Scientist: What holds this starting minibinder against its target, a BRCT domain-containing protein from Spirochaetota?

Target: MPEFHYFSGKNILFTGKFKNMNRYEAAQKVVNRGGKCYNHYWRGIDMLIAGDNKGKISRKLKIAIEKGIEVISEQDLYKYILLY

Starting design: SKKKALKEIDELEKDYLYTLDYMEKEGEISKKQRKRVRRVIKRNIKSHKREVKNGDISTKDAGDIDDDLTDASQKIFEKMDKAADENEKRRLQ

Predicted structure:
Amino acid sequence: MPEFHYFSGKNILFTGKFKNMNRYEAAQKVVNRGGKCYNHYWRGIDMLIAGDNKGKISRKLKIAIEKGIEVISEQDLYKYILLY
Amino acid sequence: SKKKALKEIDELEKDYLYTLDYMEKEGEISKKQRKRVRRVIKRNIKSHKREVKNGDISTKDAGDIDDDLTDASQKIFEKMDKAADENEKRRLQ
Repeated sequence: MPEFHYFSGKNILFTGKFKNMNRYEAAQKVVNRGGKCYNHYWRGIDMLIAGDNKGKISRKLKIAIEKGIEVISEQDLYKYILLY
Repeated sequence: SKKKALKEIDELEKDYLYTLDYMEKEGEISKKQRKRVRRVIKRNIKSHKREVKNGDISTKDAGDIDDDLTDASQKIFEKMDKAADENEKRRLQ
């Protein structure tokens, strides 16, 4: 059993809209698992959780791709929340 | 509707300003950086609110506004990060 959650110690950026929870709910789930949540990109960001942006690639997602920052989906978020 | 659009803009502004204050509190940005970015965020929000009030709702949605705020704040952060990196390089020489 892992001693640390996948989000533990991570600076996490959100983009887009989630289908099954609002940004506040998602932020609380991340924080409860040891992560920190941001709406601003800054060079300390470790991970982007990307929701829907009406089929468009948000500026934050473009930055994450350019910087090689790990990108996970809303479905991945739920998977990690459920595992722990 | 205008009322719903203005409420969405207010909520977006709150999220951005809260996160900015948090970043300063945690030492991730300086007080000067926070003030500079805050001013840009407020100016951007005021402009978007004016567009909504003038009936120009079709120009941008919430995602477009979020992108504009990201671009505006990113320019400031990148400039300050570059300056900080150049100062560190000189100090190590």

Colleague: Binder helix 1 lies along target Y38, N39 and H40, while aspartates in and just before helix 3 pair with target K54, K56, R59 and K60. All structures and binding effects here are computed predictions, not experimental observations.

Scientist: What does the first trial, M to L at position 23, do?

Colleague: Binder M23, in helix 1, rests against target Y38, H40 and W42. The swap is expected to reduce affinity sharply. No reliable pose emerges; perhaps branched leucine cannot fit where flexible methionine does.

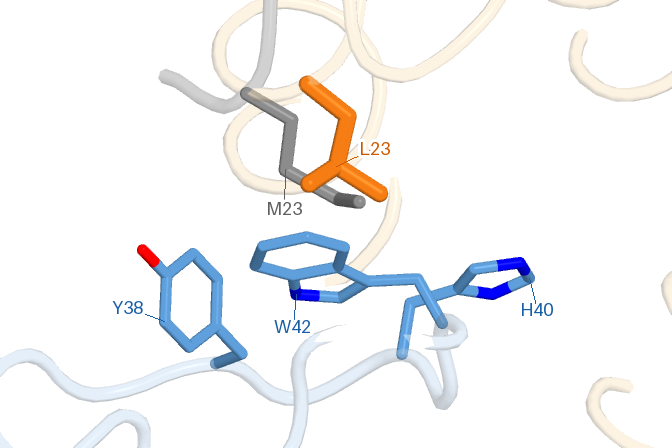
M to L at position 23, old side chain gray and new orange, with target Y38, H40 and W42 in blue. Dashes in these pictures mark polar contacts in a single prediction; the text counts only contacts that most of the models share.

Scientist: And L to K at position 20 with Q to F at position 74?

Colleague: Binder L20 grazes target H40, and Q74, in helix 3, meets target Y41 and I63. The pair is predicted to be strongly deleterious. Placement becomes uncertain, and neither swap can be singled out.

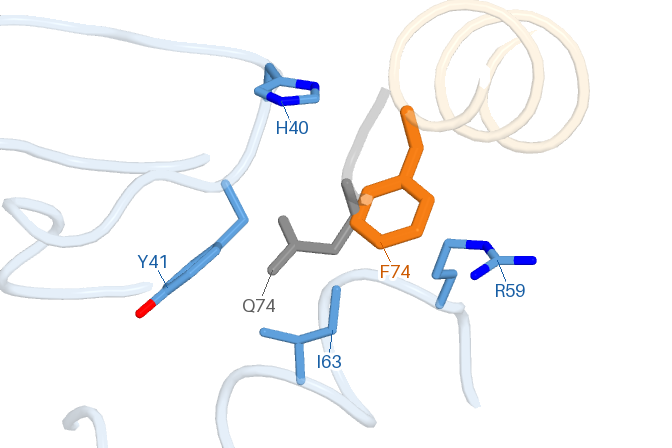
Q to F at position 74, with target H40, Y41, R59 and I63.

Scientist: What about Y to W at position 22 with E to L at position 28?

Colleague: Both old residues touch target Y38; binder E28, in a loop, hydrogen-bonds to it and also meets target W42. This variant is expected to be a weaker binder. It has no dependable pose, though leucine's inability to make that bond may contribute.

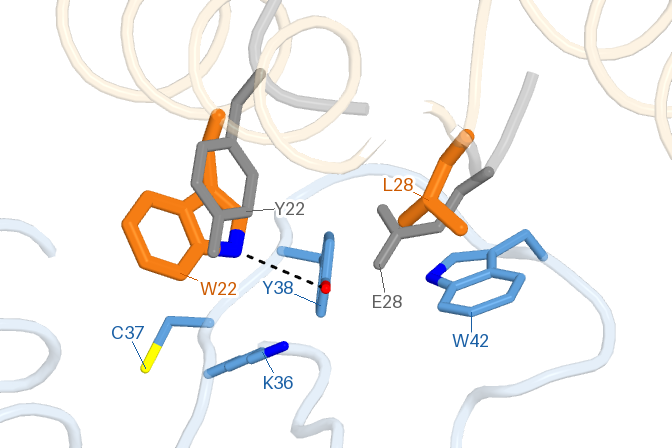
Y to W at position 22 and E to L at position 28, with target K36, Y38 and W42.

Scientist: T to I at position 19?

Colleague: Binder T19 sits against target Y38, N39 and H40. The swap is expected to enhance affinity, and this becomes the working design. The pose shifts: I19 contacts target A27, C37, Y38 and N39, while binder K14 reaches target Y24 and binder D15 pairs with target R23. The gain may reflect this whole rearrangement more than hydrophobicity alone.

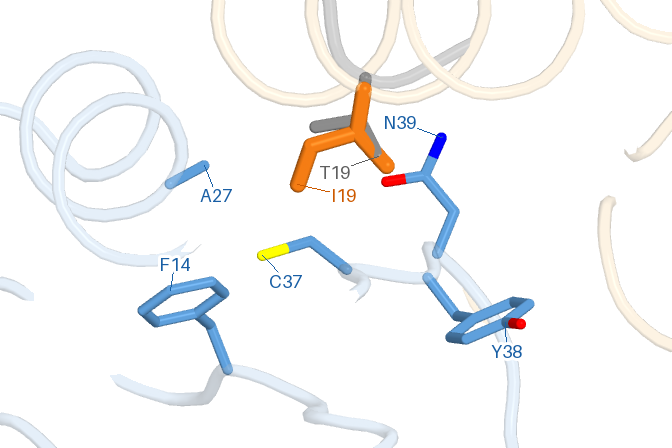
T to I at position 19, the old binder overlaid on the new pose, with target A27, C37, Y38 and N39.

Scientist: D to F at position 61 with D to L at position 66?

Colleague: Binder loop residue D61 forms a salt bridge with target K56, and helix 3's D66 with target R23 and K60. A much weaker binder is expected. No clear pose remains, plausibly because hydrophobic groups cannot complement those positive charges.

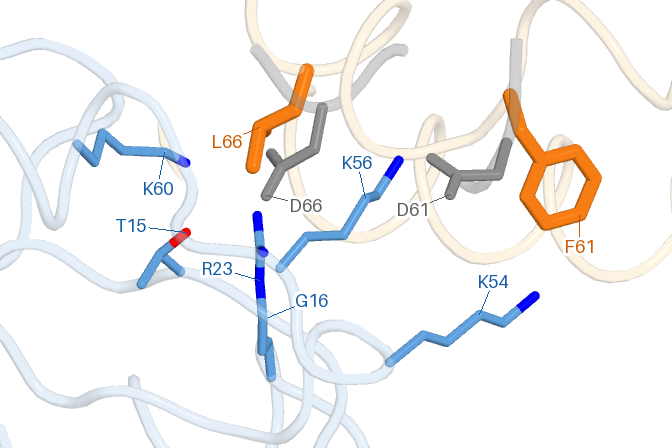
D to F at position 61 and D to L at position 66, overlaid on the earlier pose, with target R23, K56 and K60.

Scientist: E to Y at position 8 with Y to T at position 16?

Colleague: In helix 1, E8 skims target K17, while Y16 lies against target N39 and hydrogen-bonds to target K60. Together the swaps are predicted to be highly deleterious. Y8 meets target K17, but T16 retains only a backbone bond to target N39. Binder D15 also loses its salt bridge, suggesting a loosened helix.

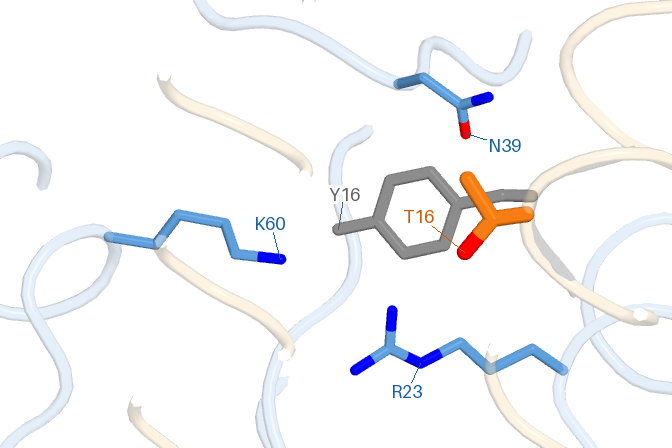
Y to T at position 16, with target R23, N39 and K60.

Scientist: D to N at position 64 with Q to D at position 74?

Colleague: Binder D64 pairs with target K56, and Q74 now rests on target H40. These helix 3 swaps are expected to reduce affinity. N64 has no stable partner and D74 hardly reaches the histidine, so lost charge, shorter reach or both could matter.

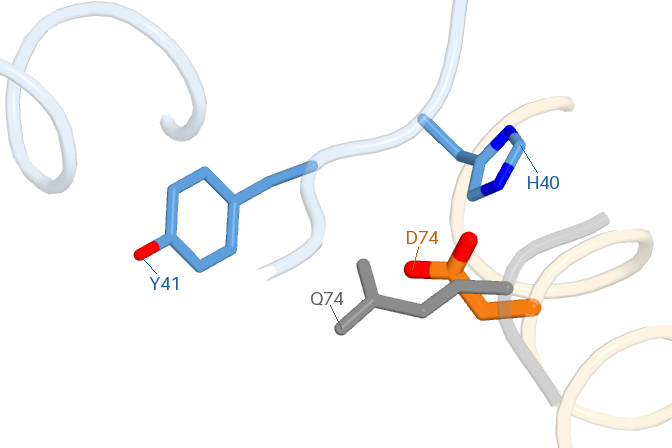
Q to D at position 74, with target H40 and Y41.

Scientist: D to R at position 15 with D to W at position 67?

Colleague: Binder D15 engages target R23 and the Y24 backbone; binder D67 hydrogen-bonds to the backbone of target R59. The combination is expected to reduce affinity greatly. The pose is unresolved, with charge repulsion and tryptophan's bulk both possible causes.

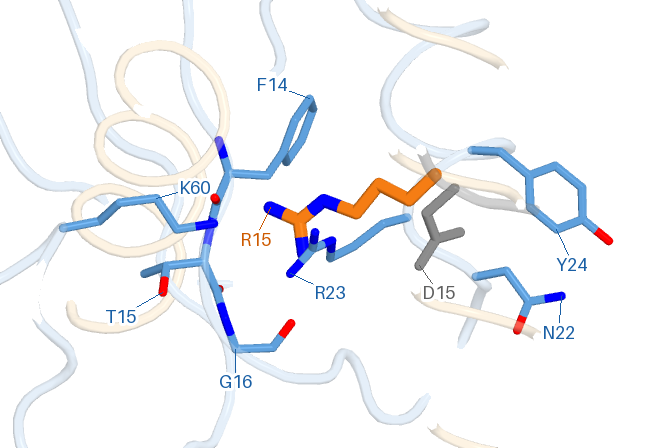
D to R at position 15, overlaid on the earlier pose, with target R23 and Y24.

Scientist: How does I to S at position 19 fare?

Colleague: Binder I19 covers target A27 and C37 through N39. The swap is predicted to be roughly neutral, and isoleucine stays. The pose moves again, with serine bonding to the backbone of target N39. New polar contacts apparently offset those lost.

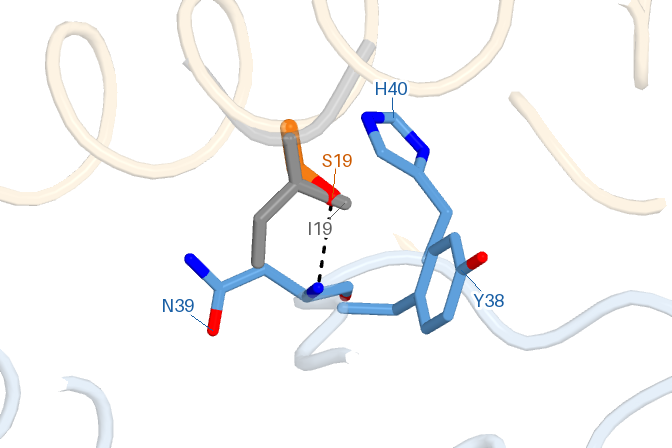
I to S at position 19, the old binder overlaid on the new pose, with target Y38, N39 and H40.

Scientist: Y to I at position 18?

Colleague: Binder Y18, in helix 1, spans target Y24, A27 and Q28. This is expected to be a far weaker binder. Isoleucine reaches only Y24, and binder D15 loses its salt bridge. A broad ring probably suits this surface better.

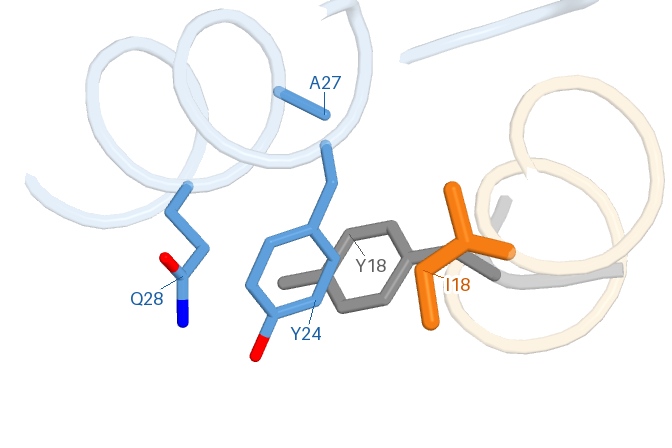
Y to I at position 18, with target Y24, A27 and Q28.

Scientist: K to R at position 14 with F to W at position 77?

Colleague: Binder K14 leans on target Y24, and helix 3's F77 on target H40. The pair is predicted to be deleterious. W77 keeps its partner, but R14 only brushes target N22 and Y24, and binder T70 lets go of target K60. Either larger side chain might disturb the fit.

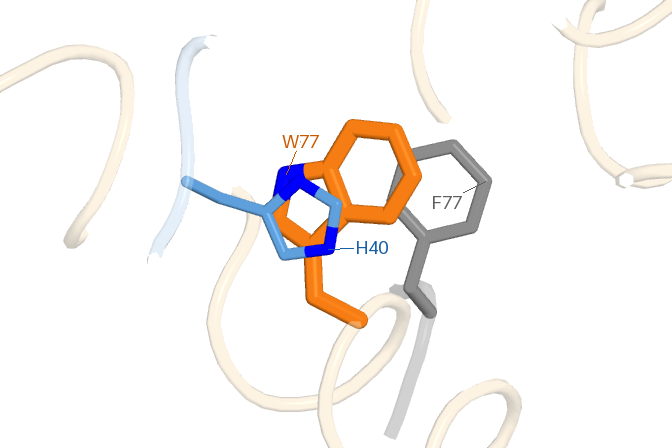
F to W at position 77, with target H40.

Scientist: And F to E at position 77?

Colleague: Replacing the ring that lies against target H40 is expected to reduce affinity severely. Glutamate hydrogen-bonds to that histidine, which seems a poor substitute for aromatic packing.

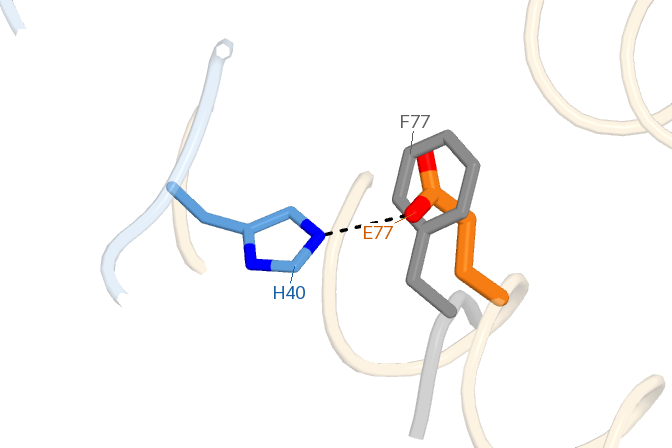
F to E at position 77, with target H40.

Scientist: Q to L at position 74?

Colleague: Binder Q74 also contacts target H40. A weaker binder is expected. Leucine preserves the contact, but binder T70 loses its hydrogen bond to target K60, and binder D71 its packing against target R59. Glutamine may help seat helix 3.

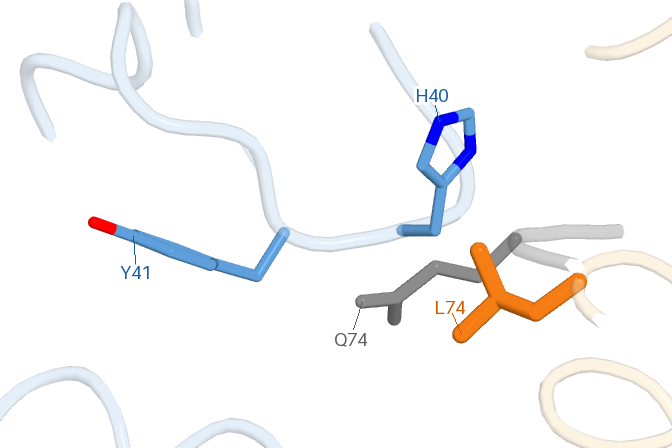
Q to L at position 74, with target H40 and Y41.

Scientist: L to F at position 20?

Colleague: Binder L20, in helix 1, now just skims target N39. The swap is predicted to be deleterious. F20 finds no lasting contact, and binder I19 leaves target A27 and N39, so the added bulk may act indirectly.

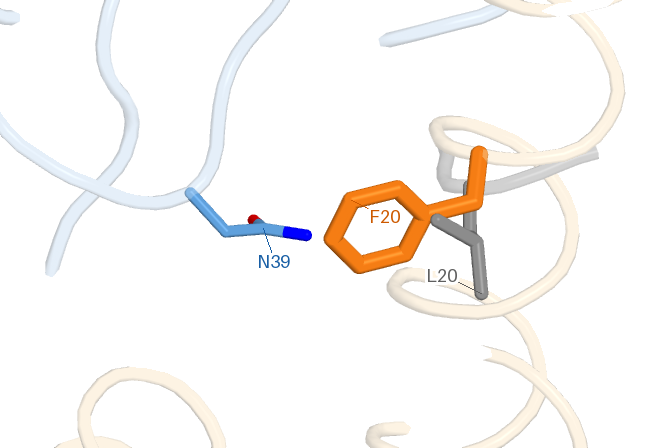
L to F at position 20, with target N39.

Scientist: What about Q to F at position 74 alone?

Colleague: Exchanging the glutamine beside target H40 for this ring is expected to reduce affinity sharply. Phenylalanine still touches H40, and the contacts do not explain the drop.

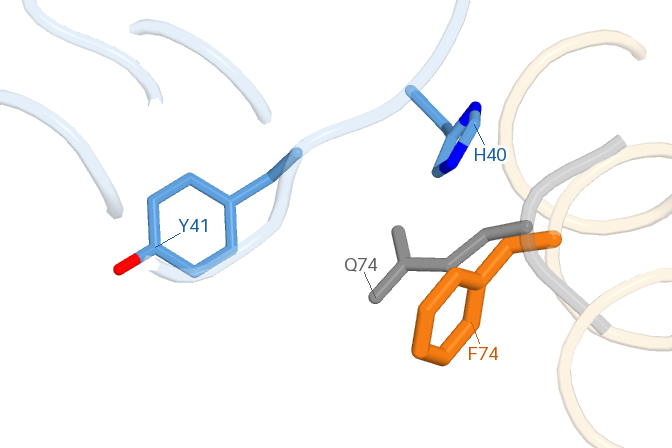
Q to F at position 74, with target H40 and Y41.

Scientist: D to Q at position 67?

Colleague: Binder D67 nestles against target R59 and bonds to its backbone. The swap is predicted to be strongly deleterious. Glutamine merely grazes target S58 and R59; a short carboxylate probably fits that backbone better.

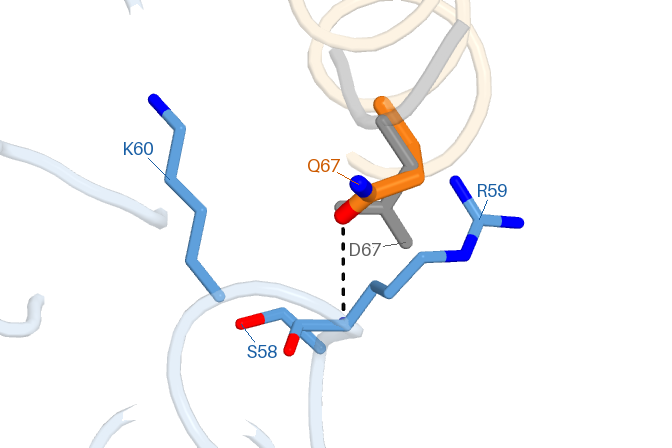
D to Q at position 67, with target S58, R59 and K60.

Scientist: Y to F at position 18 with S to E at position 73?

Colleague: Binder Y18 covers target Y24, A27 and Q28, while S73, in helix 3, scarcely reaches target N39 and H40. The pair is predicted to be beneficial, and both join the working design. F18 keeps the ring's contacts, and E73 hydrogen-bonds to target H40. Glutamate's reach may help, though this trial does not isolate it.

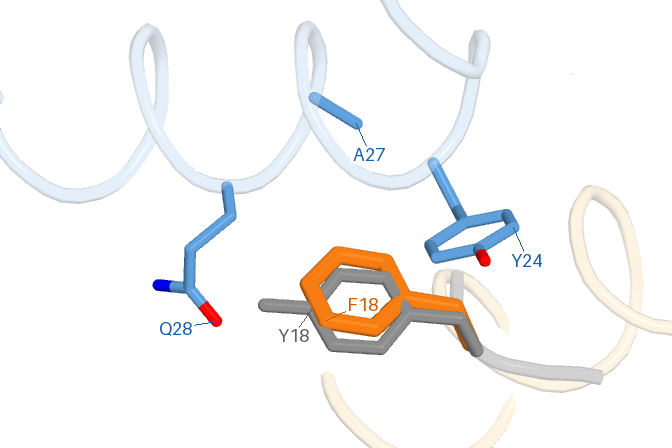
Y to F at position 18, with target Y24, A27 and Q28.

Scientist: Y to L at position 22 with G to S at position 63?

Colleague: Binder Y22 now touches target V31, and G63, in helix 3, brushes target N53. These swaps are expected to enhance affinity, and both are kept. L22 meets target A27 and V31, while S63 hydrogen-bonds to target N53. Either the nonpolar fit or the new bond could contribute.

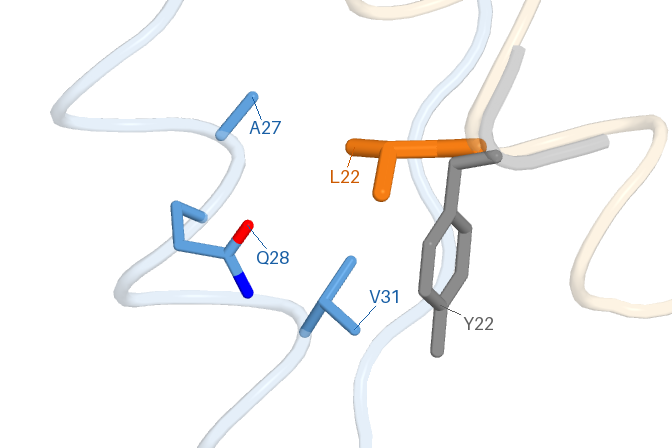
Y to L at position 22, with target A27, Q28 and V31.

Scientist: Y to F at position 16?

Colleague: Binder Y16 contacts target N39 and hydrogen-bonds to target K60. The swap is predicted to be about neutral, so tyrosine stays. Phenylalanine holds N39 without the K60 bond, suggesting the hydroxyl is dispensable.

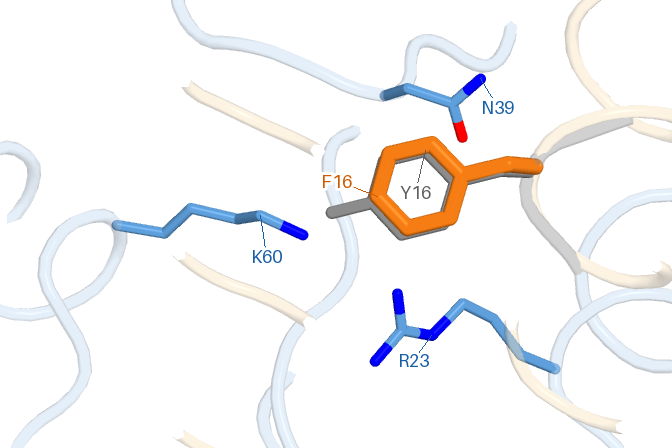
Y to F at position 16, with target R23, N39 and K60.

Scientist: Which design comes out best overall?

Colleague: The one carrying F18, I19, L22, S63 and E73. It is expected to be a much stronger binder than the start, and its interface is modelled with confidence.

Final design: SKKKALKEIDELEKDYLFILDLMEKEGEISKKQRKRVRRVIKRNIKSHKREVKNGDISTKDASDIDDDLTDAEQKIFEKMDKAADENEKRRLQ

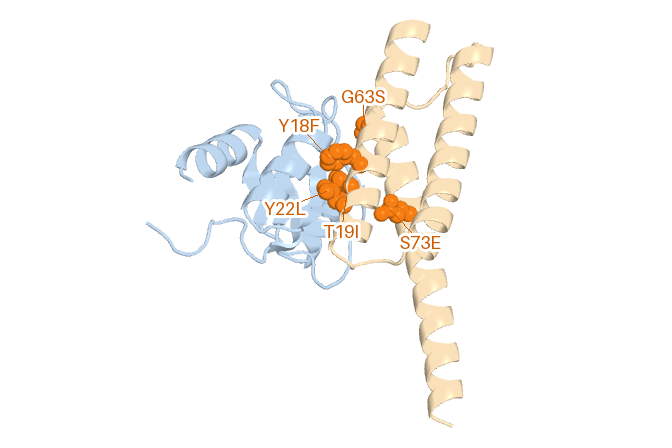
The final complex, target pale blue and binder pale orange, with side chains that differ from the start as orange spheres.

Scientist: So what does this target want from a binder?

Colleague: On helix 1, the predictions favor a ring at position 18 against target Y24, probably another at 16 beside target N39, and methionine at 23 against target Y38. Binder I19 and L22 cover the nonpolar patch around target A27, although serine at 19 does about as well in a shifted pose.

They also favor binder aspartates at 15, 61, 64, 66 and 67, facing target R23, K56, R59 and K60, though only 67 is tested alone. Around target H40, they prefer glutamine at 74 and phenylalanine at 77. Binder S63 and E73 add hydrogen bonds, each as part of a favorable pair.

The changes predicted to be worth avoiding are removing those acidic groups, losing the rings at 18 or 77, enlarging position 20 and making 74 hydrophobic.